The target is a YhcH/YjgK/YiaL family protein from Lactobacillales.

Target sequence: MIYDKLENLNTYTALHPNLAIASQFLTGVAEESTLISGKNPILENQVFLMKQMNELTSKASSAFEYHQCYADLHIVTEGAERISYGSGRINSIKEFDETNDFGLVSCSEQVSFDLKPGYFLLFFPNEAHQPGKISVGGNLVKKQVVKILI

Starting minibinder sequence: RRKVEDFTPEEQAELQAKLKRAAERKGADGYPLEGEWSESQIAFMLEVLLILFPDDPEFDDILYR

The predicted pose of the binder on its target:
Amino acid sequence: MIYDKLENLNTYTALHPNLAIASQFLTGVAEESTLISGKNPILENQVFLMKQMNELTSKASSAFEYHQCYADLHIVTEGAERISYGSGRINSIKEFDETNDFGLVSCSEQVSFDLKPGYFLLFFPNEAHQPGKISVGGNLVKKQVVKILI
Amino acid sequence: RRKVEDFTPEEQAELQAKLKRAAERKGADGYPLEGEWSESQIAFMLEVLLILFPDDPEFDDILYR
């Protein structure tokens, strides 16, 4: 996983061509208002942006999500969101579903980030993560999640 | 609670639409929202969202109808 300033995103683009495509698109977007709510295709189904307004919770959860095909690039545009990276001992909560590219696991270790405007969190395939927790910005966040096929 | 397998096709379509909106809104991201989900996909995503967001009242009407 990578946590860094958005201004540094272009330094990671050698990792995969589709990450370079995502970075170029984000640099070219003048305003969030040019994006529609929900799915915004960038390169067919290989790179797309989900524009979201999410309700956050203070409730604890043991469930982390993971993907096997797509990386997740999380960007907060308004508010803040606590997102955790899960590691250590990994145990299945919900068997991975290949159609949804989605599974749930428990993790014995975690690191939490208060993601705010100007930063990103990038999770690669198979990396456990838990978004959706309240940070300092109240119970609502506006965010973009770029899905990147690797 | 009603089981997804006991829903009519119309009720399954209604539940699928609710699940897609909730997944998009709640940040359970990274899965395809396009196309029709099978009954098993609907059941899987319902279980996932109830695990992630156990107090969401959006589904109460259709699940207890």

All structures and binding outcomes here come from computation, not experiment.

## Step 1: position 34

The run begins by changing Glu34 to Phe in a binder loop. The starting design, our first reference, cannot be placed reliably on the target, so the glutamate has no known partner. Predicted affinity is essentially unchanged. The variant's placement is just as uncertain, and the reference stays.

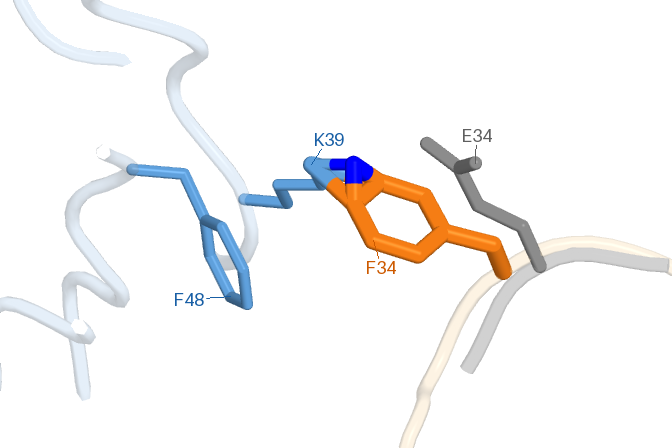
Glu34 to Phe with target Lys39 and Phe48, showing the old side chain in gray, the new one in orange and target residues in blue. Only one of the repeated predictions is pictured each time, with dashes for its possible hydrogen bonds; the text counts only contacts that most of the models share.

## Step 2: position 32

Pro32 to Met alters another binder loop residue with no assignable contacts. The mutation is predicted to destabilize the complex and is dropped. With neither design docking convincingly, there is no structural explanation to offer.

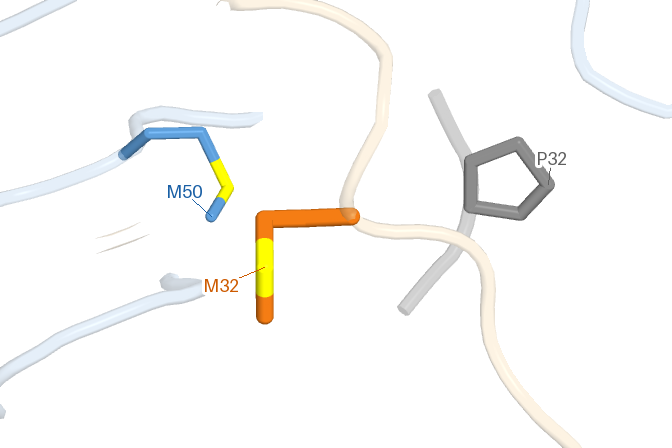
Pro32 to Met with target Met50, the old binder superimposed on the new pose.

## Step 3: position 47

Glu47 to Thr falls in the binder's second helix, where the old contacts are likewise unknown. The result is a predicted loss, and glutamate stays. The binding mode remains unresolved, though threonine does remove a charge and generally suits helices less well.

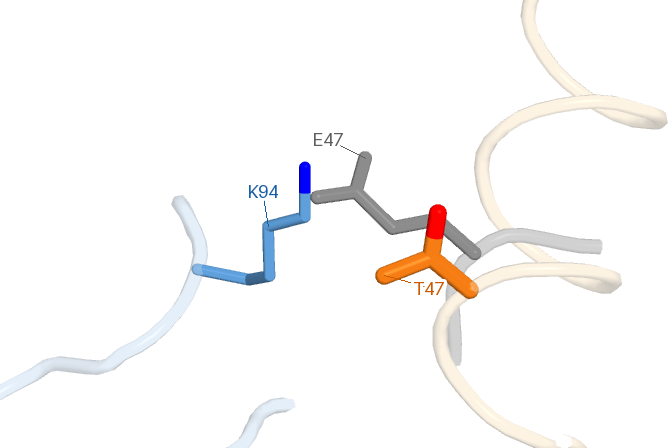
Glu47 to Thr, shown with target Lys94.

## Step 4: position 44

On the same helix, Phe44 to Asn replaces an aromatic ring, its partners undefined, with a small polar amide. Predicted affinity is lower, so the mutation is discarded. Losing hydrophobic surface could be the cause, but there is no dependable pose to check this against.

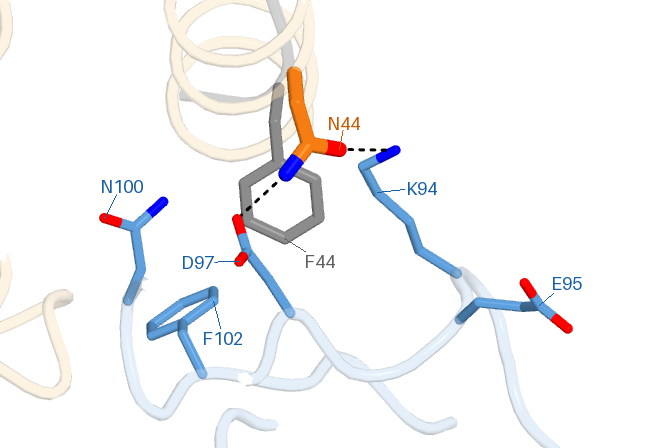
Phe44 to Asn with target Lys94, Glu95, Asp97, Asn100 and Phe102.

## Step 5: position 25

Arg25 to Thr changes a residue in the binder's first helix, again without established contacts. Predicted binding hardly moves, and arginine is retained. Both complexes are too uncertain to say much about what this position needs.

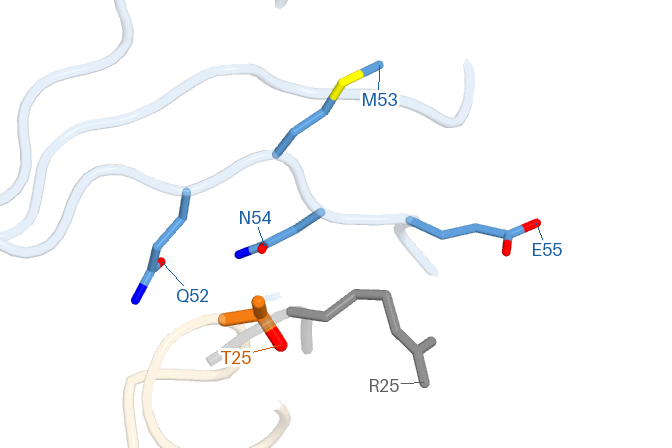
Arg25 to Thr with target Gln52, Met53, Asn54 and Glu55.

## Step 6: positions 29 and 47

Two binder mutations come together: Asp29 to Leu in the loop and Glu47 to Asp in the second helix. Neither old residue has a defined partner. The pair is predicted to stabilize the complex, and this design becomes the reference.

There is now a credible pose. Leu29 rests against the target's loop residue Phe102, while Asp47 lies against Lys94, on a target strand, and forms a salt bridge with it. Leucine should suit an aromatic neighbor better than aspartate, and the shorter acid at 47 may position its charge well. Neither mutation is tested alone, so the credit cannot be divided.

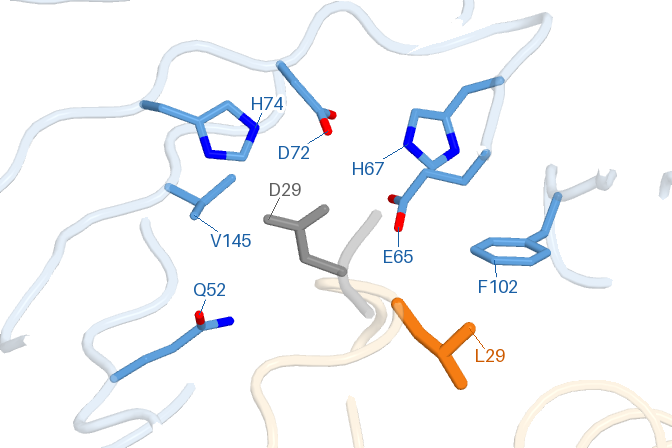
Asp29 to Leu with nearby target residues including Gln52, His67 and Phe102.

## Step 7: positions 48 and 52

Val48 to Ile and Leu52 to His both alter the binder's second helix. Val48 touches target Lys94 and Phe102, and Leu52 touches target Leu104. Together they bring a predicted loss and are rejected.

The variant no longer has a reliable pose. Isoleucine may crowd the space valine fills, or histidine may be too polar beside Leu104; this step cannot distinguish the two.

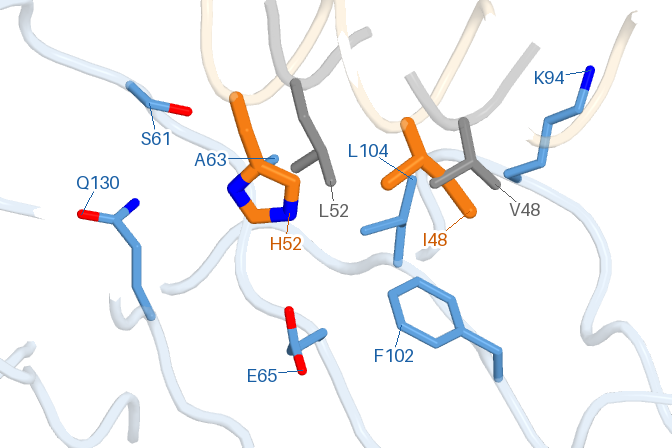
Leu52 to His and Val48 to Ile with target residues including Lys94, Phe102 and Leu104.

## Step 8: position 32

Pro32 to Met returns, this time in the design carrying Leu29 and Asp47, where the proline makes no consistent contact with the target. Predicted affinity is much higher, and the variant takes over as the reference.

Met32 lies against target Asn100 and Phe102. Its binder neighbor Tyr31 gains contacts with target Phe48 and Met50 and a hydrogen bond to the backbone of Asn100, although binder Lys26 loses its salt bridge to target Glu55. Removing proline's backbone constraint probably lets the loop settle, with methionine adding nonpolar surface. The same mutation was a predicted loss in step 2, so its benefit apparently depends on the mutations from step 6.

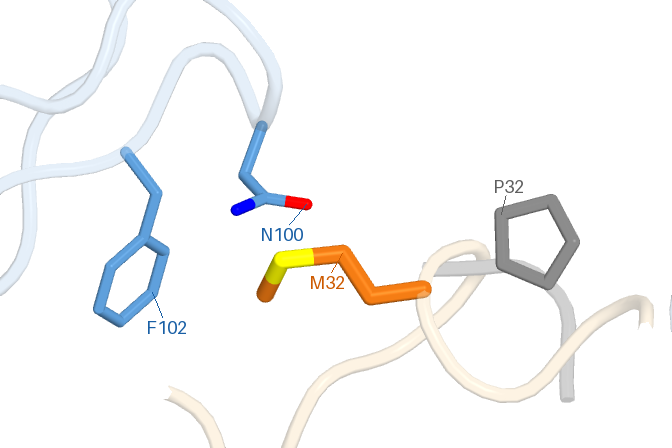
Pro32 to Met with target Asn100 and Phe102, the old binder superimposed on the new pose.

## Step 9: positions 34 and 51

Glu34 to Arg is paired with Ile51 to Asn. The binder's Glu34 only grazes target Lys39, whereas Ile51, in the second helix, sits against target Ile93, Lys94 and Leu104. A large predicted loss follows, and neither is kept.

Arg34 finds no lasting partner. Asn51 still touches Leu104 and makes a backbone hydrogen bond to target Ser61, but leaves Ile93 and Lys94, and binder Met32 slips off Phe102. A polar amide on this nonpolar patch is a plausible culprit, though a positive charge near Lys39 could also contribute.

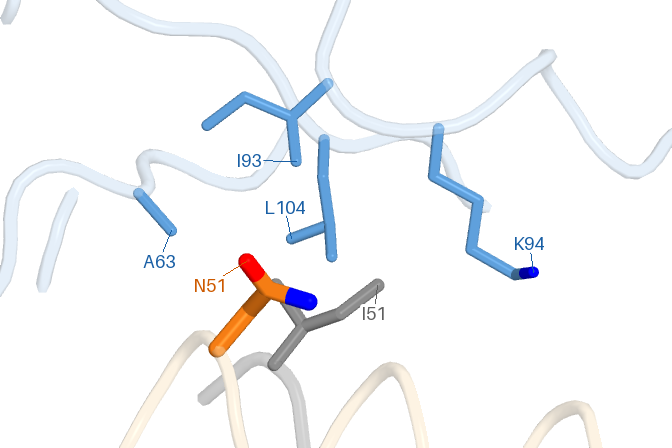
Ile51 to Asn with target Ala63, Ile93, Lys94 and Leu104.

## Step 10: position 25

Arg25 to His changes a binder residue that now lies along target Glu55, with a hydrogen bond joining their backbones. This is predicted to destabilize the complex severely, so arginine remains.

His25 preserves the backbone bond but not the packing, and binder Met32 loses target Phe102. The shorter, mostly neutral histidine probably complements the glutamate less well than a long, positive side chain.

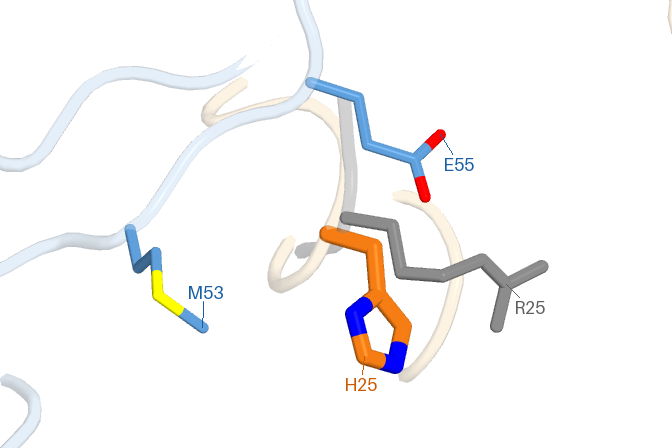
Arg25 to His with target Met53 and Glu55.

## Step 11: positions 25 and 51

Here the binder takes Arg25 to Ile and Ile51 to Leu. The arginine engages target Glu55, and the isoleucine covers target Ile93, Lys94 and Leu104. Predicted affinity is far lower, and the reference stands.

The variant cannot be docked with confidence. Given step 10, losing arginine might be enough, so we cannot tell whether leucine alone would be tolerated at 51.

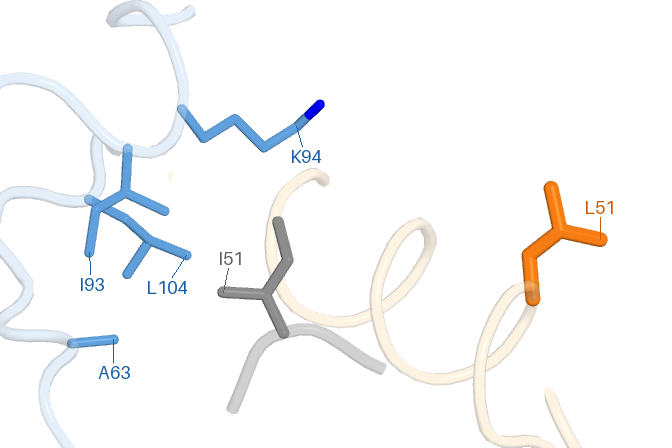
Ile51 to Leu with target Ala63, Ile93, Lys94 and Leu104, the variant superimposed on the earlier design's pose.

## Step 12: position 52

Leu52 to Tyr enlarges the binder side chain that meets target Leu104. The predicted loss is large, and leucine stays.

Tyr52 touches target Phe102 and Leu104 and hydrogen bonds to Glu65, while the backbone of binder Gly27 gains a bond to target Asn54. However, binder Ile51 comes away from Ile93 and Lys94, and Met32 from Phe102. The ring seems to make its own contacts at the expense of its neighbors' fit.

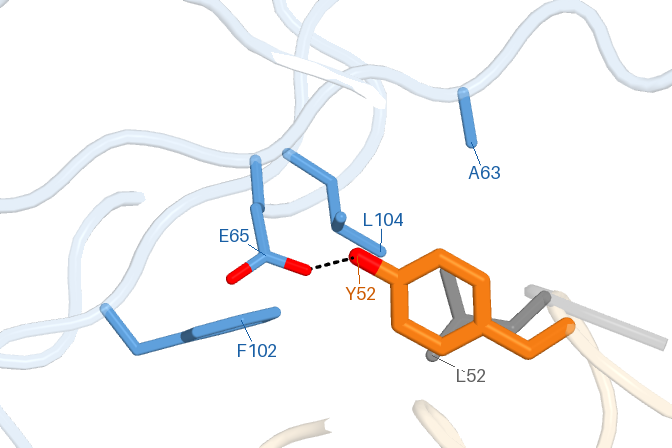
Leu52 to Tyr with target Ala63, Glu65, Phe102 and Leu104.

## Step 13: position 22

Ala22 to Lys sits in the binder's first helix, where alanine has no persistent target contact. It gives a predicted gain and is carried forward in the new reference.

Lys22 has no regular partner either. Binder Lys26 recovers its salt bridge to target Glu55, while Tyr31 loses target Met50 and Met32 loses target Phe102. The effect looks indirect, perhaps a small shift of the helix or extra positive charge toward an acidic surface. Evidently the Met32 contact with Phe102 is dispensable, so its disappearance need not explain the earlier predicted losses.

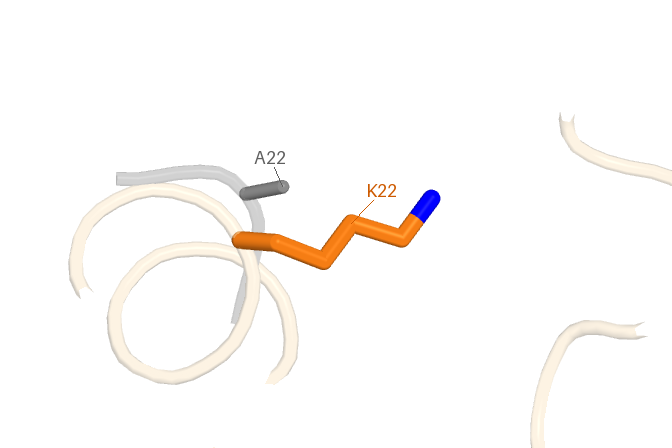
Ala22 to Lys, with no target residue close enough to be drawn.

## Step 14: position 44

Phe44 to Leu trims a binder ring that spans target Lys94, Asp97, Asn100 and Phe102. The mutation is predicted to destabilize the complex and is set aside.

Leu44 reaches only Asp97 and Asn100, and binder Val48 also loses Lys94. Together with the asparagine in step 4, this suggests that the site needs the breadth of a ring, and that hydrophobicity alone is insufficient.

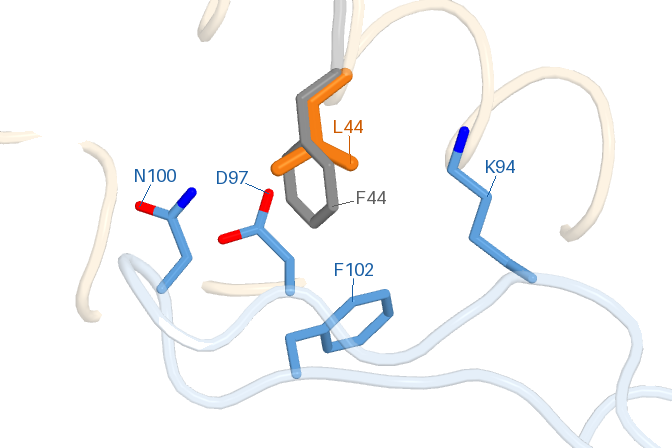
Phe44 to Leu with target Lys94, Asp97, Asn100 and Phe102.

## Step 15: position 25

Arg25 to Met replaces a binder residue that, in this reference, adds a salt bridge to its packing and backbone bond with target Glu55. Predicted affinity drops sharply, and the mutation is not adopted.

No trustworthy pose remains. Methionine offers length without charge, so the charge probably matters. Threonine's neutral result in step 5 came before there was a defined interface to disrupt.

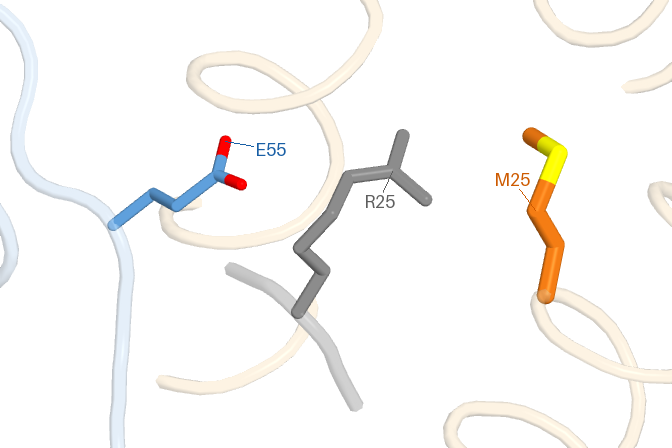
Arg25 to Met with target Glu55, the variant superimposed on the earlier design's pose.

## Step 16: position 32

Met32 to Pro restores the binder's original loop residue, removing a side chain that touches target Asn100. The reversal is a predicted loss, so methionine is retained.

Pro32 again makes no stable contact. Binder Tyr31 now leans on Asn100 but leaves target Phe48, and binder Glu34 loses the contact it has in the reference with target Lys39. As in step 8, position 32 appears to shape how the surrounding loop sits.

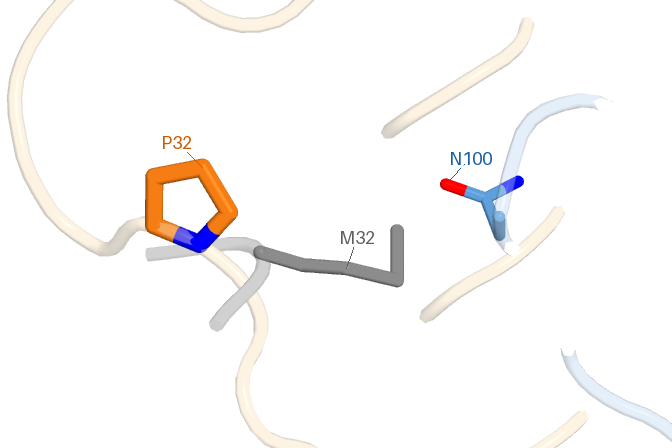
Met32 to Pro, shown with target Asn100.

## Step 17: positions 29 and 34

Leu29 to Val and Glu34 to Tyr change binder loop residues that touch target Phe102 and Lys39, respectively. They are predicted to destabilize the complex substantially, and both are dropped.

Val29 still meets Phe102, and Tyr34 touches target Gly38 and Lys39, while binder Val48 loses target Lys94. These modest changes do not account well for so large an effect, and neither mutation can be singled out.

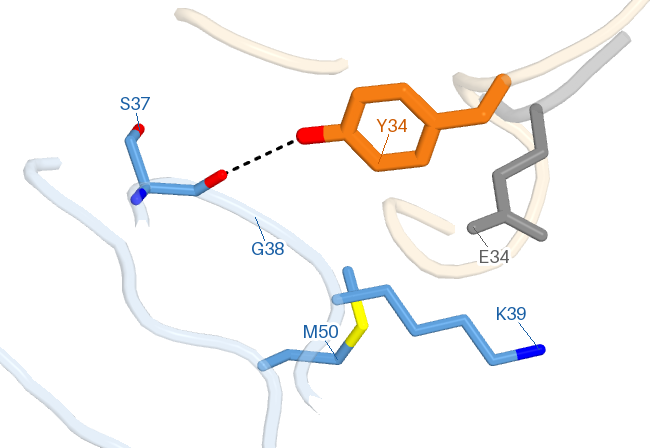
Glu34 to Tyr with target Ser37, Gly38, Lys39 and Met50.

## The resulting design

The best design is the reference from step 13, which carries Ala22 to Lys, Asp29 to Leu, Pro32 to Met and Glu47 to Asp. Its predicted affinity is far higher than the start's, and its interface is modelled with confidence.

Final sequence: RRKVEDFTPEEQAELQAKLKRKAERKGALGYMLEGEWSESQIAFMLDVLLILFPDDPEFDDILYR

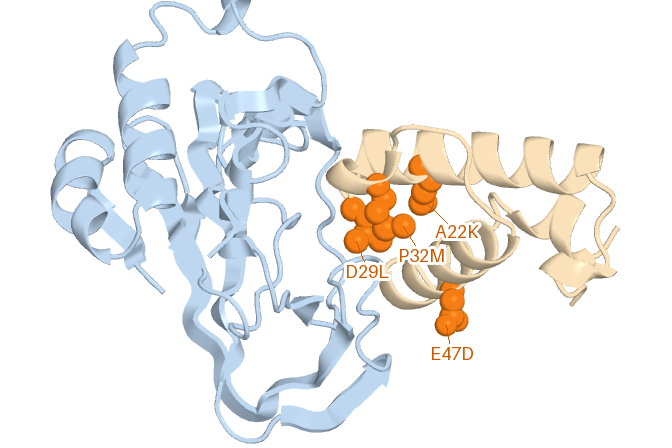
The whole final complex, with the target in pale blue, the binder in pale orange and side chains that differ from the start as orange spheres.

## What the target wants

The predictions favor a largely nonpolar helix face against target Ile93, Lys94, Phe102 and Leu104. On the binder, that means a broad aromatic at 44 and aliphatic side chains at 48, 51 and 52 (here Val, Ile and Leu), with Asp47 pairing with Lys94.

In the binder loop, they favor Leu29 against target Phe102, Tyr31 reaching Phe48 and the Asn100 backbone, and a flexible methionine at 32, with Glu34 beside Lys39. Near target Glu55 they favor positive charge, above all binder Arg25, supported by Lys26 and indirectly by Lys22. The backbones of binder residues 24 and 25 also hydrogen bond to target Asn54 and Glu55.

Once the binder has a defined pose, the predictions argue against replacing Arg25, restoring proline at 32, shrinking Phe44 or putting a bulky ring at 52. Polar residues at 51 and 52 also look unfavorable, although that evidence, like the evidence for keeping Leu29, Glu34, Asp47 and Val48, rests mainly on paired mutations.